Fitting a minibinder to a bacterial TIR domain

A tryptophan follows a proline in one of the target's helices, and the pair sits amid a stretch of methionines, histidines and small polar residues. This is the site for a 65-residue helical minibinder, and the target is a TIR domain-containing protein from Pseudomonadota. Every structure and outcome here comes from prediction, with no binding measured in a lab.

Target: MYRGFNVSNFHFPTAAEEYQKIGQLIFDADRTAIENKIDSFKDSKGHLVASKISAKWFPEVKADIFLSHSHQDERLVIQLAGWLKNKFGLTSFIDSTVWGYSETLLKMIDDQYCQDKKTGIYSYQKRNQTTSHVHMMLTIALAKMLDSCECVFFINTPKSITLNDNIGNSGFTMSPWIYSEIAMTGLIRKRTKDEHRGRRLVKAANESYTFDSVDVAYDVDLSHLSPLSADDLSGWSKSTNAKSAQALDKLYELN

Starting binder: SLTRRERAYVILIAGLAAFDPNFREFYLKEFGVKNIKELLEMLKKGDKKKVAYFSKLFKEYFGLK

In silico complex, binder last:
């Protein structure tokens, strides 16, 4: 990560459907790549093989911008990904792409290691250990993406903010991965622009190293993120016809 | 200052403690801290001896070598 931004108060009043279609293609392509990678850990009978399951379960995904968001904002964020692609040629990684596989991975491992094949009964103790391993795999994937993306946009909406300031005012939504991602952006080494651009391919590292979750809303520290308003996004869009790296350079110059 | 590998452990422990209730409970208890905020503050300090211990506990928790 070179720069992190706290993105607020944006909407696409026109062309939302066009941006939705573009962003959906990006989202679906990443999901297909992940599904193909998960399938590579199966044997000829379709069972996950423990020796094949690794921290490298997550495919190499190229993205300029990591989009951190509440689950409830996924549709809006897909539109943002489409807008970034259409306007600037910038690719986005939508973080719910990773979290959407938590149950898939859990079930595959549970079915192979926790279920008694004769009775179909699951072991509670084996399932808890399997859950922690799945969470480790998800956390590694997110840490790699946060480290490899030049920019991180934290999508700051009433839905994402209320996760931390409110236990009962407007209905609370717990989003442990948002807290995890914000915390990680505060700890990841800041890379230079040249590091990201010379390393635009996400290189799989040999990693067995991992992360955490929460049941209670708590204070989110956003002080390490630069503010980026809807007016700033609009000003950026109007300020340049540049694509890719030059578009990002203009964003940094303006903000 | 922490090495790149030591920093990777700190980042991973912080992320997993925020996400996995069982892992969080284990680390909160082991370090005698009352909540995830205090654990994150301890990780941010980057004490090399504590980071070495955190990494050892991580490997023991997952049965890694």
């Amino acid at each position: 990560m070179y720069r992190g931004f706290n993105v607020s108060n944006f909407h696409f009043p026109t062309a939302a459907e066009e941006y939705q279609k573009i962003g959906q293609l990006i989202f679906d392509a990443d999901r297909t790549a992940i599904e193909n990678k998960i399938d590579s850990f199966k044997d000829s009978k379709g069972h996950l093989v423990a020796s094949k399951i690794s921290a490298k379960w997550f495919p190499e995904v190229k993205a300029d911008i990591f989009l951190s968001h509440s689950h409830q904002d996924e549709r809006l964020v897909i539109q943002l990904a489409g807008w970034l692609k259409n306007k600037f040629g910038l690719t986005s990684f939508i973080d719910s792409t990773v979290w959407g596989y938590s149950e898939t991975l859990l079930k595959m491992i549970d079915d192979q290691y926790c279920q008694d094949k004769k009775t179909g009964i699951y072991s509670y103790q084996k399932r808890n250990q399997t859950t922690s391993h799945v969470h480790m795999m998800l956390t590694i994937a997110l840490a790699k993406m946060l480290d490899s993306c030049e920019c991180v946009f934290f999508i700051n909406t009433p839905k994402s903010i209320t996760l931390n300031d409110n236990i009962g005012n407007s209905g609370f939504t717990m989003s442990p991965w948002i807290y995890s991602e914000i915390a990680m952006t505060g700890l990841i080494r800041k890379r230079t622009k040249d590091e990201h651009r010379g390393r635009r391919l996400v290189k799989a590292a040999n990693e067995s190293y991992t992360f955490d979750s929460v049941d209670v809303a708590y204070d989110v520290d956003l002080s390490h993120l630069s503010p980026l308003s809807a007016d700033d996004l609009s000003g950026w869009s109007k300020s340049t016809n540049a694509k890719s790296a030059q578009a990002l350079d203009k964003l940094y110059e303006l903000n | 200052s922490l090495t790149r590998r030591e920093r990777a452990y700190v980042i991973l422990i912080a992320g997993l403690a925020a996400f996995d209730p069982n892992f969080r409970e284990f680390y909160l208890k082991e370090f005698g801290v009352k909540n995830i905020k205090e654990l994150l503050e301890m990780l941010k300090k980057g004490d090399k001896k504590k980071v070495a211990y955190f990494s050892k506990l991580f490997k023991e928790y997952f049965g890694l070598k």

The binder lays its first helix across the site, flanked by its third and fourth. Residues numbered up to 65 are the binder's, and all higher numbers are the target's. Each design is compared with its parent, the best one so far.

The first design is R7->Y + R24->P. In the first helix, R7 hydrogen bonds to the target's L187 backbone and rests against R189, while R24 in the second helix has no lasting contact. Predicted affinity decreases sharply, and no reliable pose emerges. Losing the hydrogen bond could be responsible, as could putting proline in a helix.

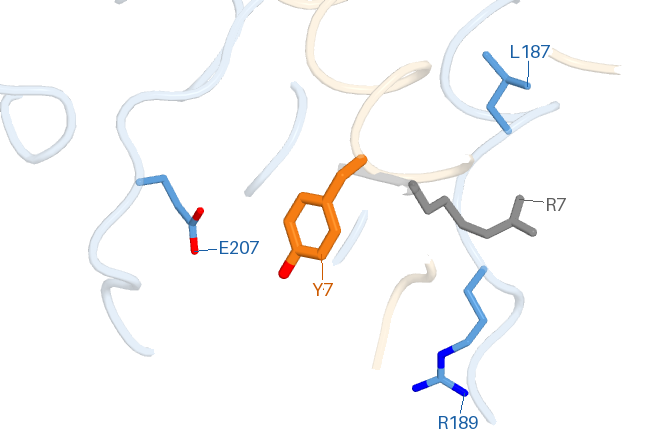
R7->Y overlaid on the parent's pose near L187 and R189, with the old side chain gray, the new one orange and target residues blue. Here and below, any dashes link polar atoms that lie close in one sampled model; some don't hold up in repeat predictions, and the text doesn't count them.

Next comes L12->I, at a first-helix leucine that leans on the target's I140. Predicted binding is greatly reduced, with no trustworthy placement of the binder. Isoleucine is the same size but branches closer to the backbone, a shape that may fit poorly here.

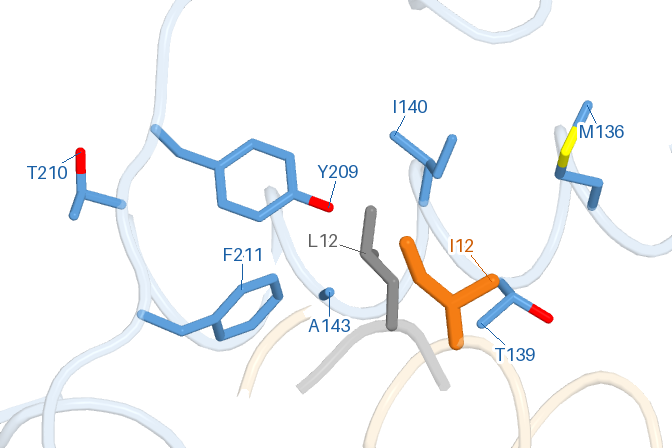
L12->I among the target's M136, T139 and I140.

F19->I changes the end of the first helix, where phenylalanine meets the target's W99, H135 and P176. Predicted affinity increases, and this becomes the parent. The binder shifts: I19 keeps H135 and P176, gives up W99 and reaches W177 and S180, while N22 picks up N128. A compact hydrophobic group seems to nestle against the tryptophan more easily than the ring does.

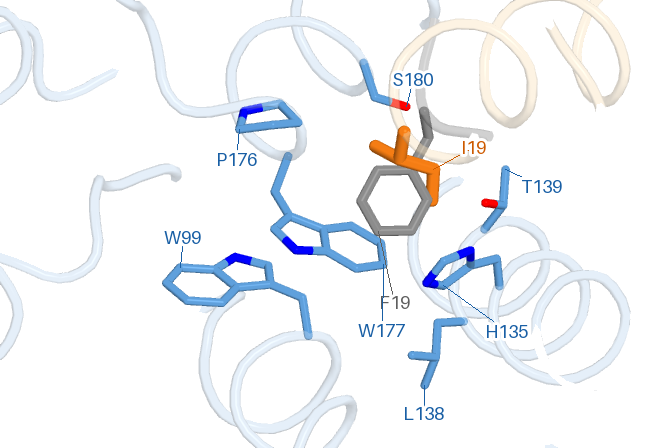
F19->I beside the target's W99, H135, P176 and W177.

A8->M + A14->H enlarges two first-helix alanines, one against the target's T210 and F211 and the other against V214. The pair is predicted to diminish binding severely. M8 finds no stable partner, H14 only grazes Y179 and A183, and the displaced binder loses its contacts from A18 to S180 and F58 to M136. One or both positions probably lack room.

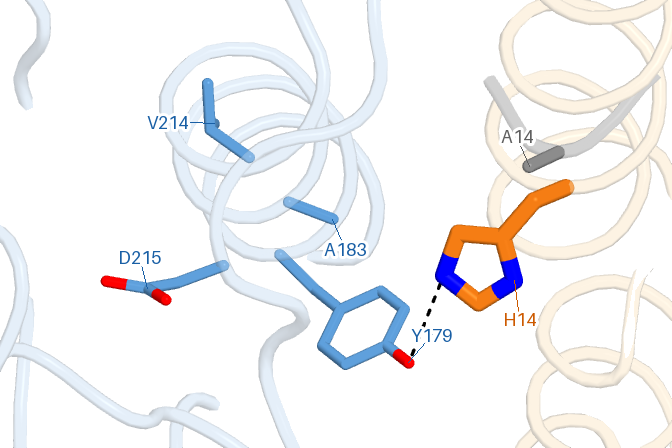
A14->H near the target's Y179, A183 and V214.

In I11->V + K37->N, the first-helix isoleucine starts out against M184, I188 and F211, and the third-helix lysine just brushes D219. Predicted binding is improved, and both mutations carry forward. In the adjusted pose V11 touches M184, L187 and I188, N37 hydrogen bonds to Y179, and L12 trades F211 for T139. Either the trimmer hydrophobic side chain or the new polar contact could explain the gain.

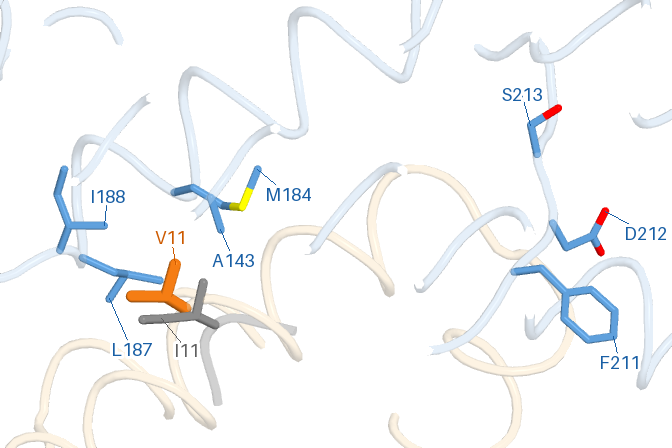
I11->V with the target's M184, L187, I188 and F211.

R7->S + F62->M alters both the arginine bonded to the L187 backbone and a fourth-helix phenylalanine resting on S132. Predicted affinity decreases steeply. M62 spreads across S132, H133 and M136, but S7 holds on to nothing. Serine is likely too short to do the arginine's job, though the methionine may share the blame.

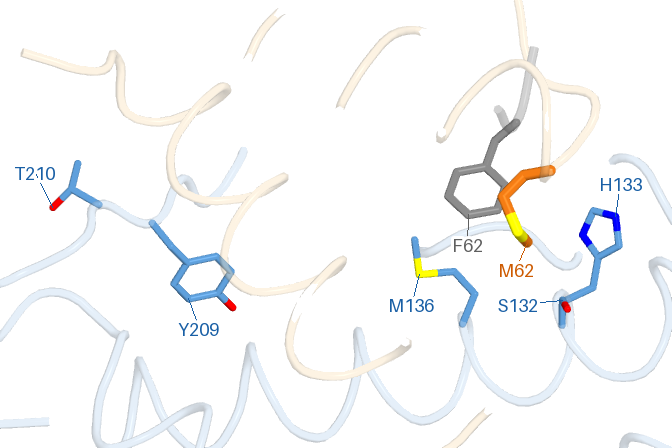
F62->M next to the target's S132, H133 and M136.

Just past the first helix, D20->S replaces a loop aspartate that hydrogen bonds to the target's S132. The result is a large decrease in predicted affinity. S20 loses that bond and merely skims D212 and V214. The carboxylate apparently offers a reach or charge that a short hydroxyl cannot supply.

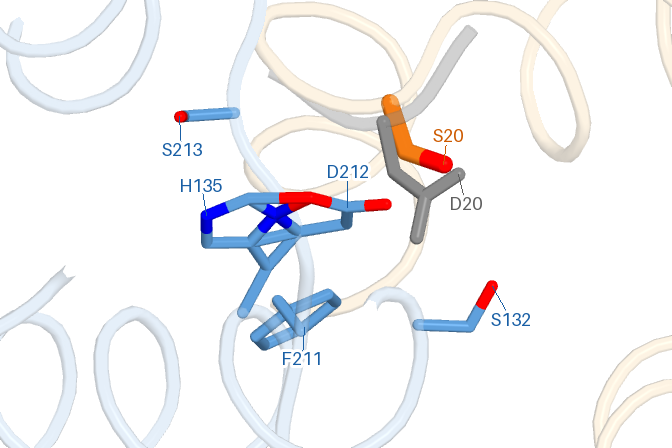
D20->S with the target's S132, H135 and D212.

I19->A shortens the side chain that lies on H135, P176 and W177. This is predicted to diminish binding heavily. Alanine retains only W177, and as the pose moves, I36 leaves Y218. A lone methyl group is probably too little to fill this hydrophobic nook.

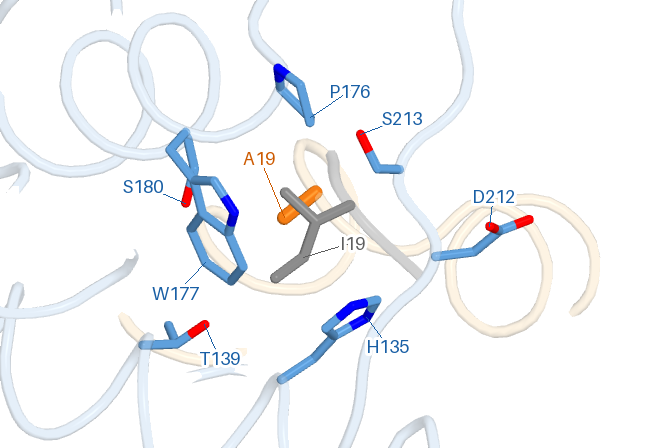
I19->A facing the target's H135, P176 and W177.

R5->E reverses a charge early in the first helix, where arginine has no consistent target partner. Predicted binding is essentially unchanged, and the parent stays. E5 makes no contact either, which likely explains the tolerance, although the pose shifts and I36 loses Y218.

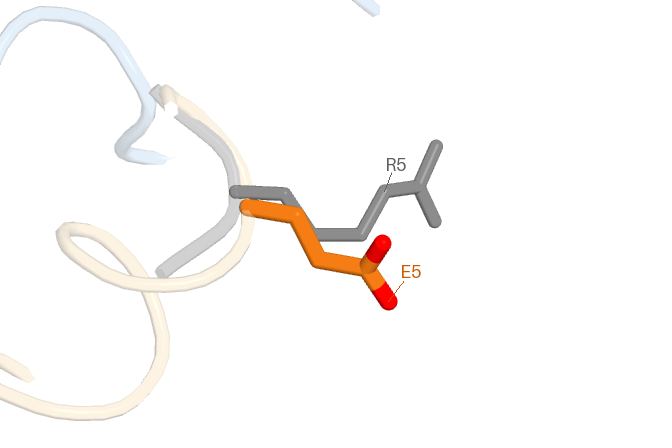
R5->E, with the old binder overlaid on the new pose and no target residue near enough to draw.

L12->T + G15->L alters the middle of the first helix. L12 covers the target's M136, T139 and I140, and the backbone of G15 hydrogen bonds to S180. Predicted affinity decreases drastically, leaving no credible pose. Threonine branches early like the isoleucine tried before, and leucine may crowd the close approach to S180. Either could be enough.

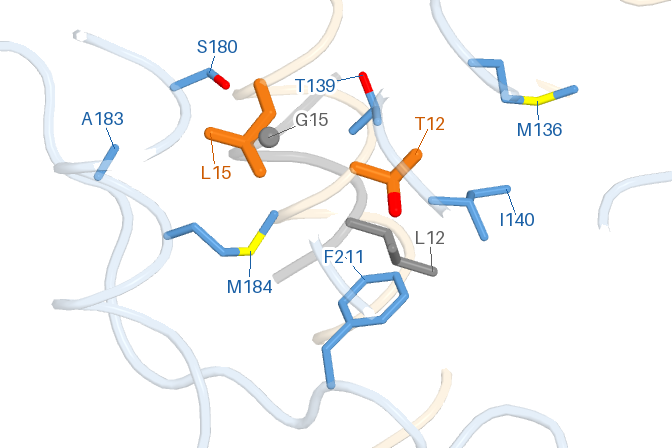
G15->L + L12->T near the target's M136, T139, I140 and S180.

The next design, K44->I + F58->M, swaps a third-helix lysine lying along L187 and a fourth-helix phenylalanine lying on M136. Predicted binding is strongly reduced, and the complex cannot be modelled with confidence. The lysine's long stem or the flat ring may be hard to replace, but their effects cannot be separated.

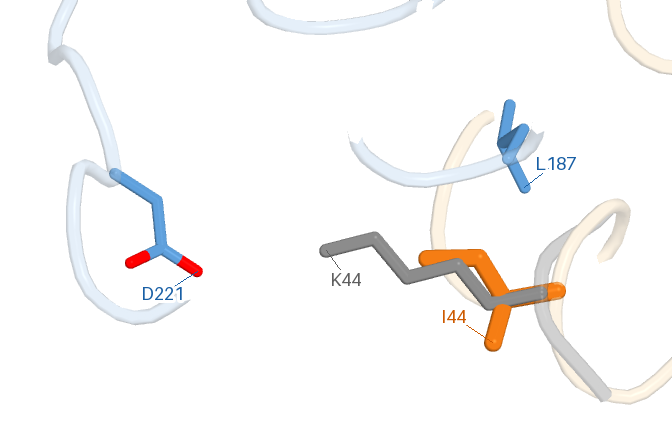
K44->I overlaid on the parent's pose, by the target's L187 and D221.

F62->L exchanges the ring on the target's S132 for an aliphatic group. Predicted affinity decreases. Yet in the shifted pose L62 touches S132, H133 and M136 and forms a backbone hydrogen bond with H133. The contacts do not explain this loss, so touching more residues is no guarantee of a better design.

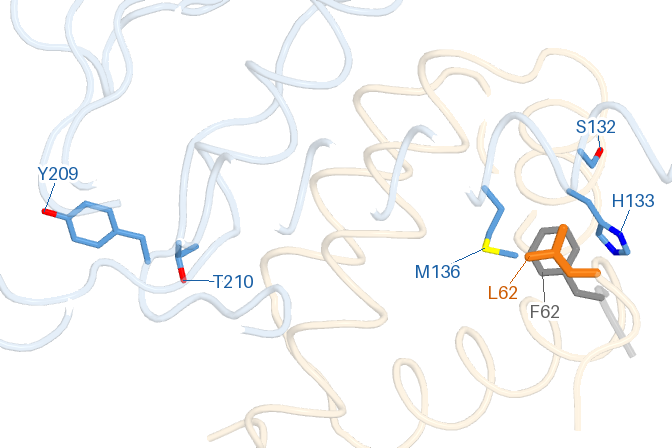
F62->L against the target's S132, H133 and M136.

L16->I + Y61->F changes a first-helix leucine on H135, M136 and T210, along with a fourth-helix tyrosine that hardly reaches S132. Together they are predicted to boost binding, and the design becomes the parent. I16 now sits on M136 and T139, and F61 settles against S132 as the binder shifts and I36 leaves Y218. The fit along this target helix may be snugger, though neither mutation is tested alone.

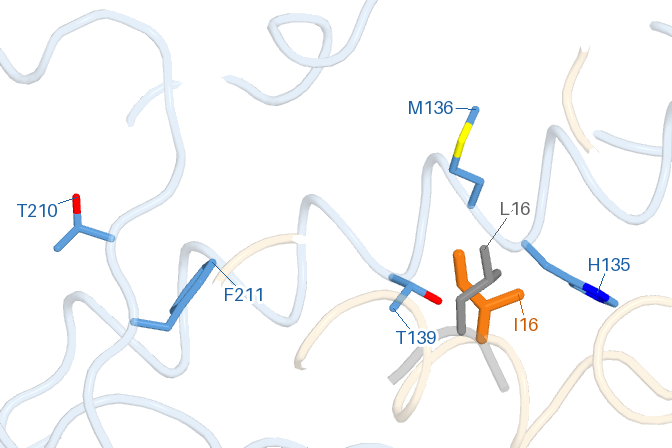
L16->I amid the target's H135, M136, T139 and T210.

R5->E is tried on this parent, where the arginine lightly touches S208 and Y209. Predicted affinity stays about level, so the mutation is not kept. E5 has no regular partner, while K44 gains Y218. Position 5 seems too peripheral for its charge to matter much.

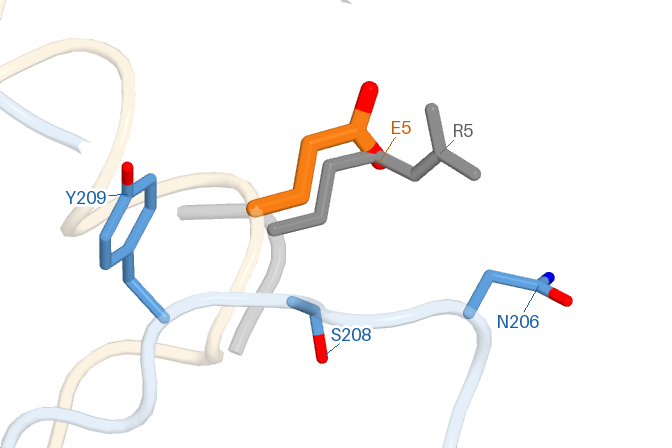
R5->E near the target's N206, S208 and Y209.

G15->D puts an acidic side chain on the glycine whose backbone bonds to S180. Predicted binding is reduced by a wide margin. D15 presses on S180 and M184, the hydrogen bond disappears, and the binder loses contacts from V10 to L187, A18 to S180 and I36 to Y179. As with leucine earlier, a side chain here plausibly wedges the helices apart, and a buried charge would add to the cost.

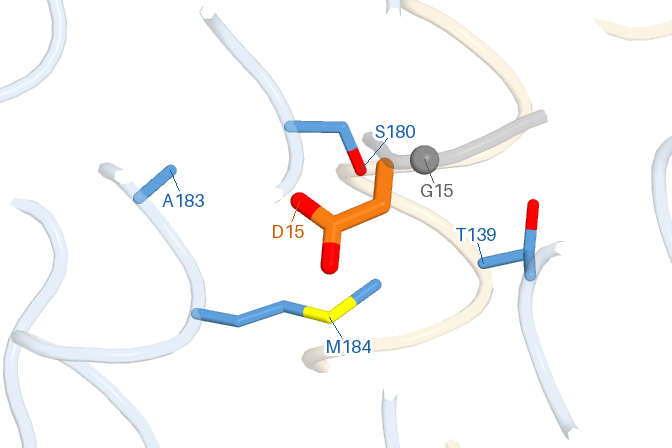
G15->D facing the target's S180, A183 and M184.

I19->M + F62->L combines two positions: I19 rests on H135, P176 and W177, and F62 now spans S132, H133 and M136, with a backbone hydrogen bond to H133. Predicted affinity decreases greatly, and no dependable pose is found. Leucine at 62 was already unfavorable in an earlier parent, and flexible methionine may fit position 19 less well than isoleucine.

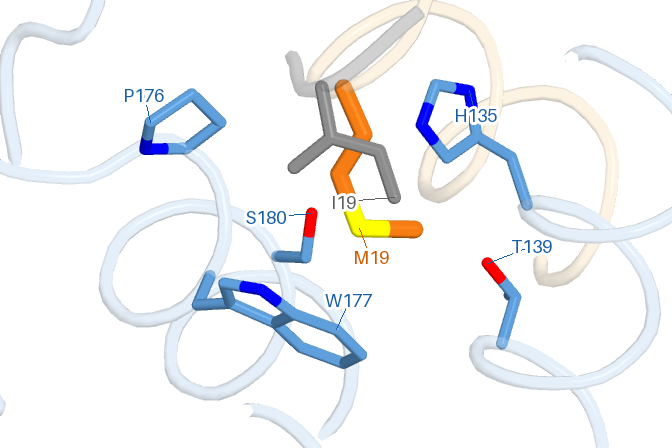
I19->M beside the target's H135, P176 and W177.

E41->D + F62->Q shortens a third-helix glutamate with no steady contact and puts an amide in place of the ring on S132, H133 and M136. The combination is predicted to diminish binding substantially. D41 only skirts F211 and Q62 keeps just M136, which F23 and F61 also reach as the pose moves. Every replacement of F62 has been in a weaker-ranked design, suggesting a preference for the aromatic ring, although only leucine was tried alone.

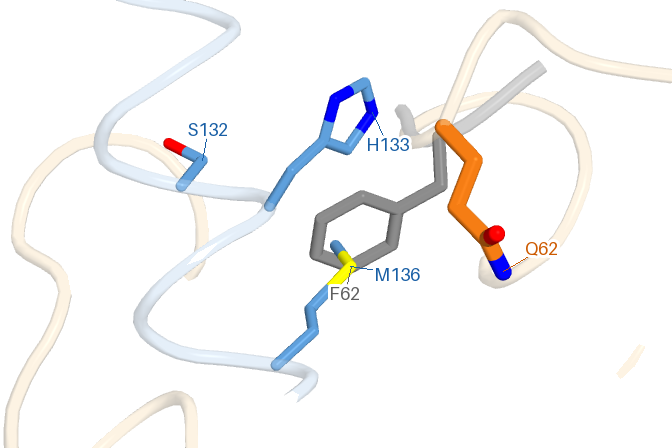
F62->Q with the target's S132, H133 and M136.

The best design overall carries I11->V + L16->I + F19->I + K37->N + Y61->F. Its predicted binding is greatly improved over the start, and its interface is modelled with confidence.

Final binder: SLTRRERAYVVLIAGIAAIDPNFREFYLKEFGVKNINELLEMLKKGDKKKVAYFSKLFKEFFGLK

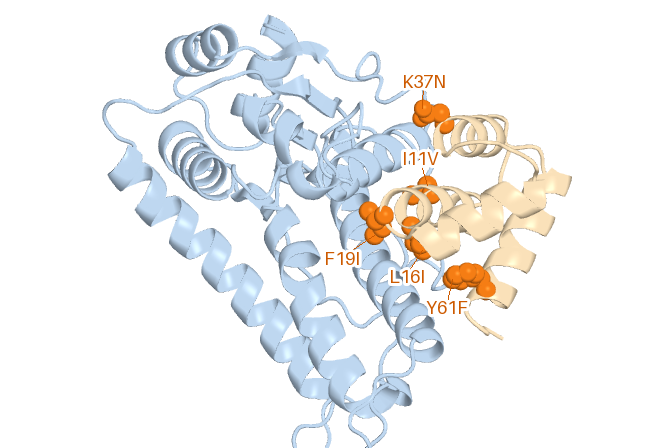
The final complex, with the target pale blue, the binder pale orange and side chains that differ from the start as orange spheres.

The predictions favor a first helix that lies close to the target, with carefully sized hydrophobic side chains. That means valine at binder position 11 against M184, L187 and I188, leucine at 12 on T139 and I140, isoleucine at 16 on M136 and T139, and isoleucine at 19 against H135, P176 and W177. Glycine at 15 leaves room for the backbone bond to S180.

Around this core, the favored design has polar anchors from R7 to the L187 backbone, D20 to S132 and H135, and N37 to Y179. K44 lies along L187, and phenylalanines at 58, 61 and 62 cover S132, H133 and M136. Position 5 accepts either charge.

Single mutations argue against isoleucine at 12, aspartate at 15, alanine at 19, serine at 20 and leucine at 62. With less certainty, since the evidence comes from pairs, the predictions also discourage enlarging A8 and A14 or replacing R7, K44 and F58.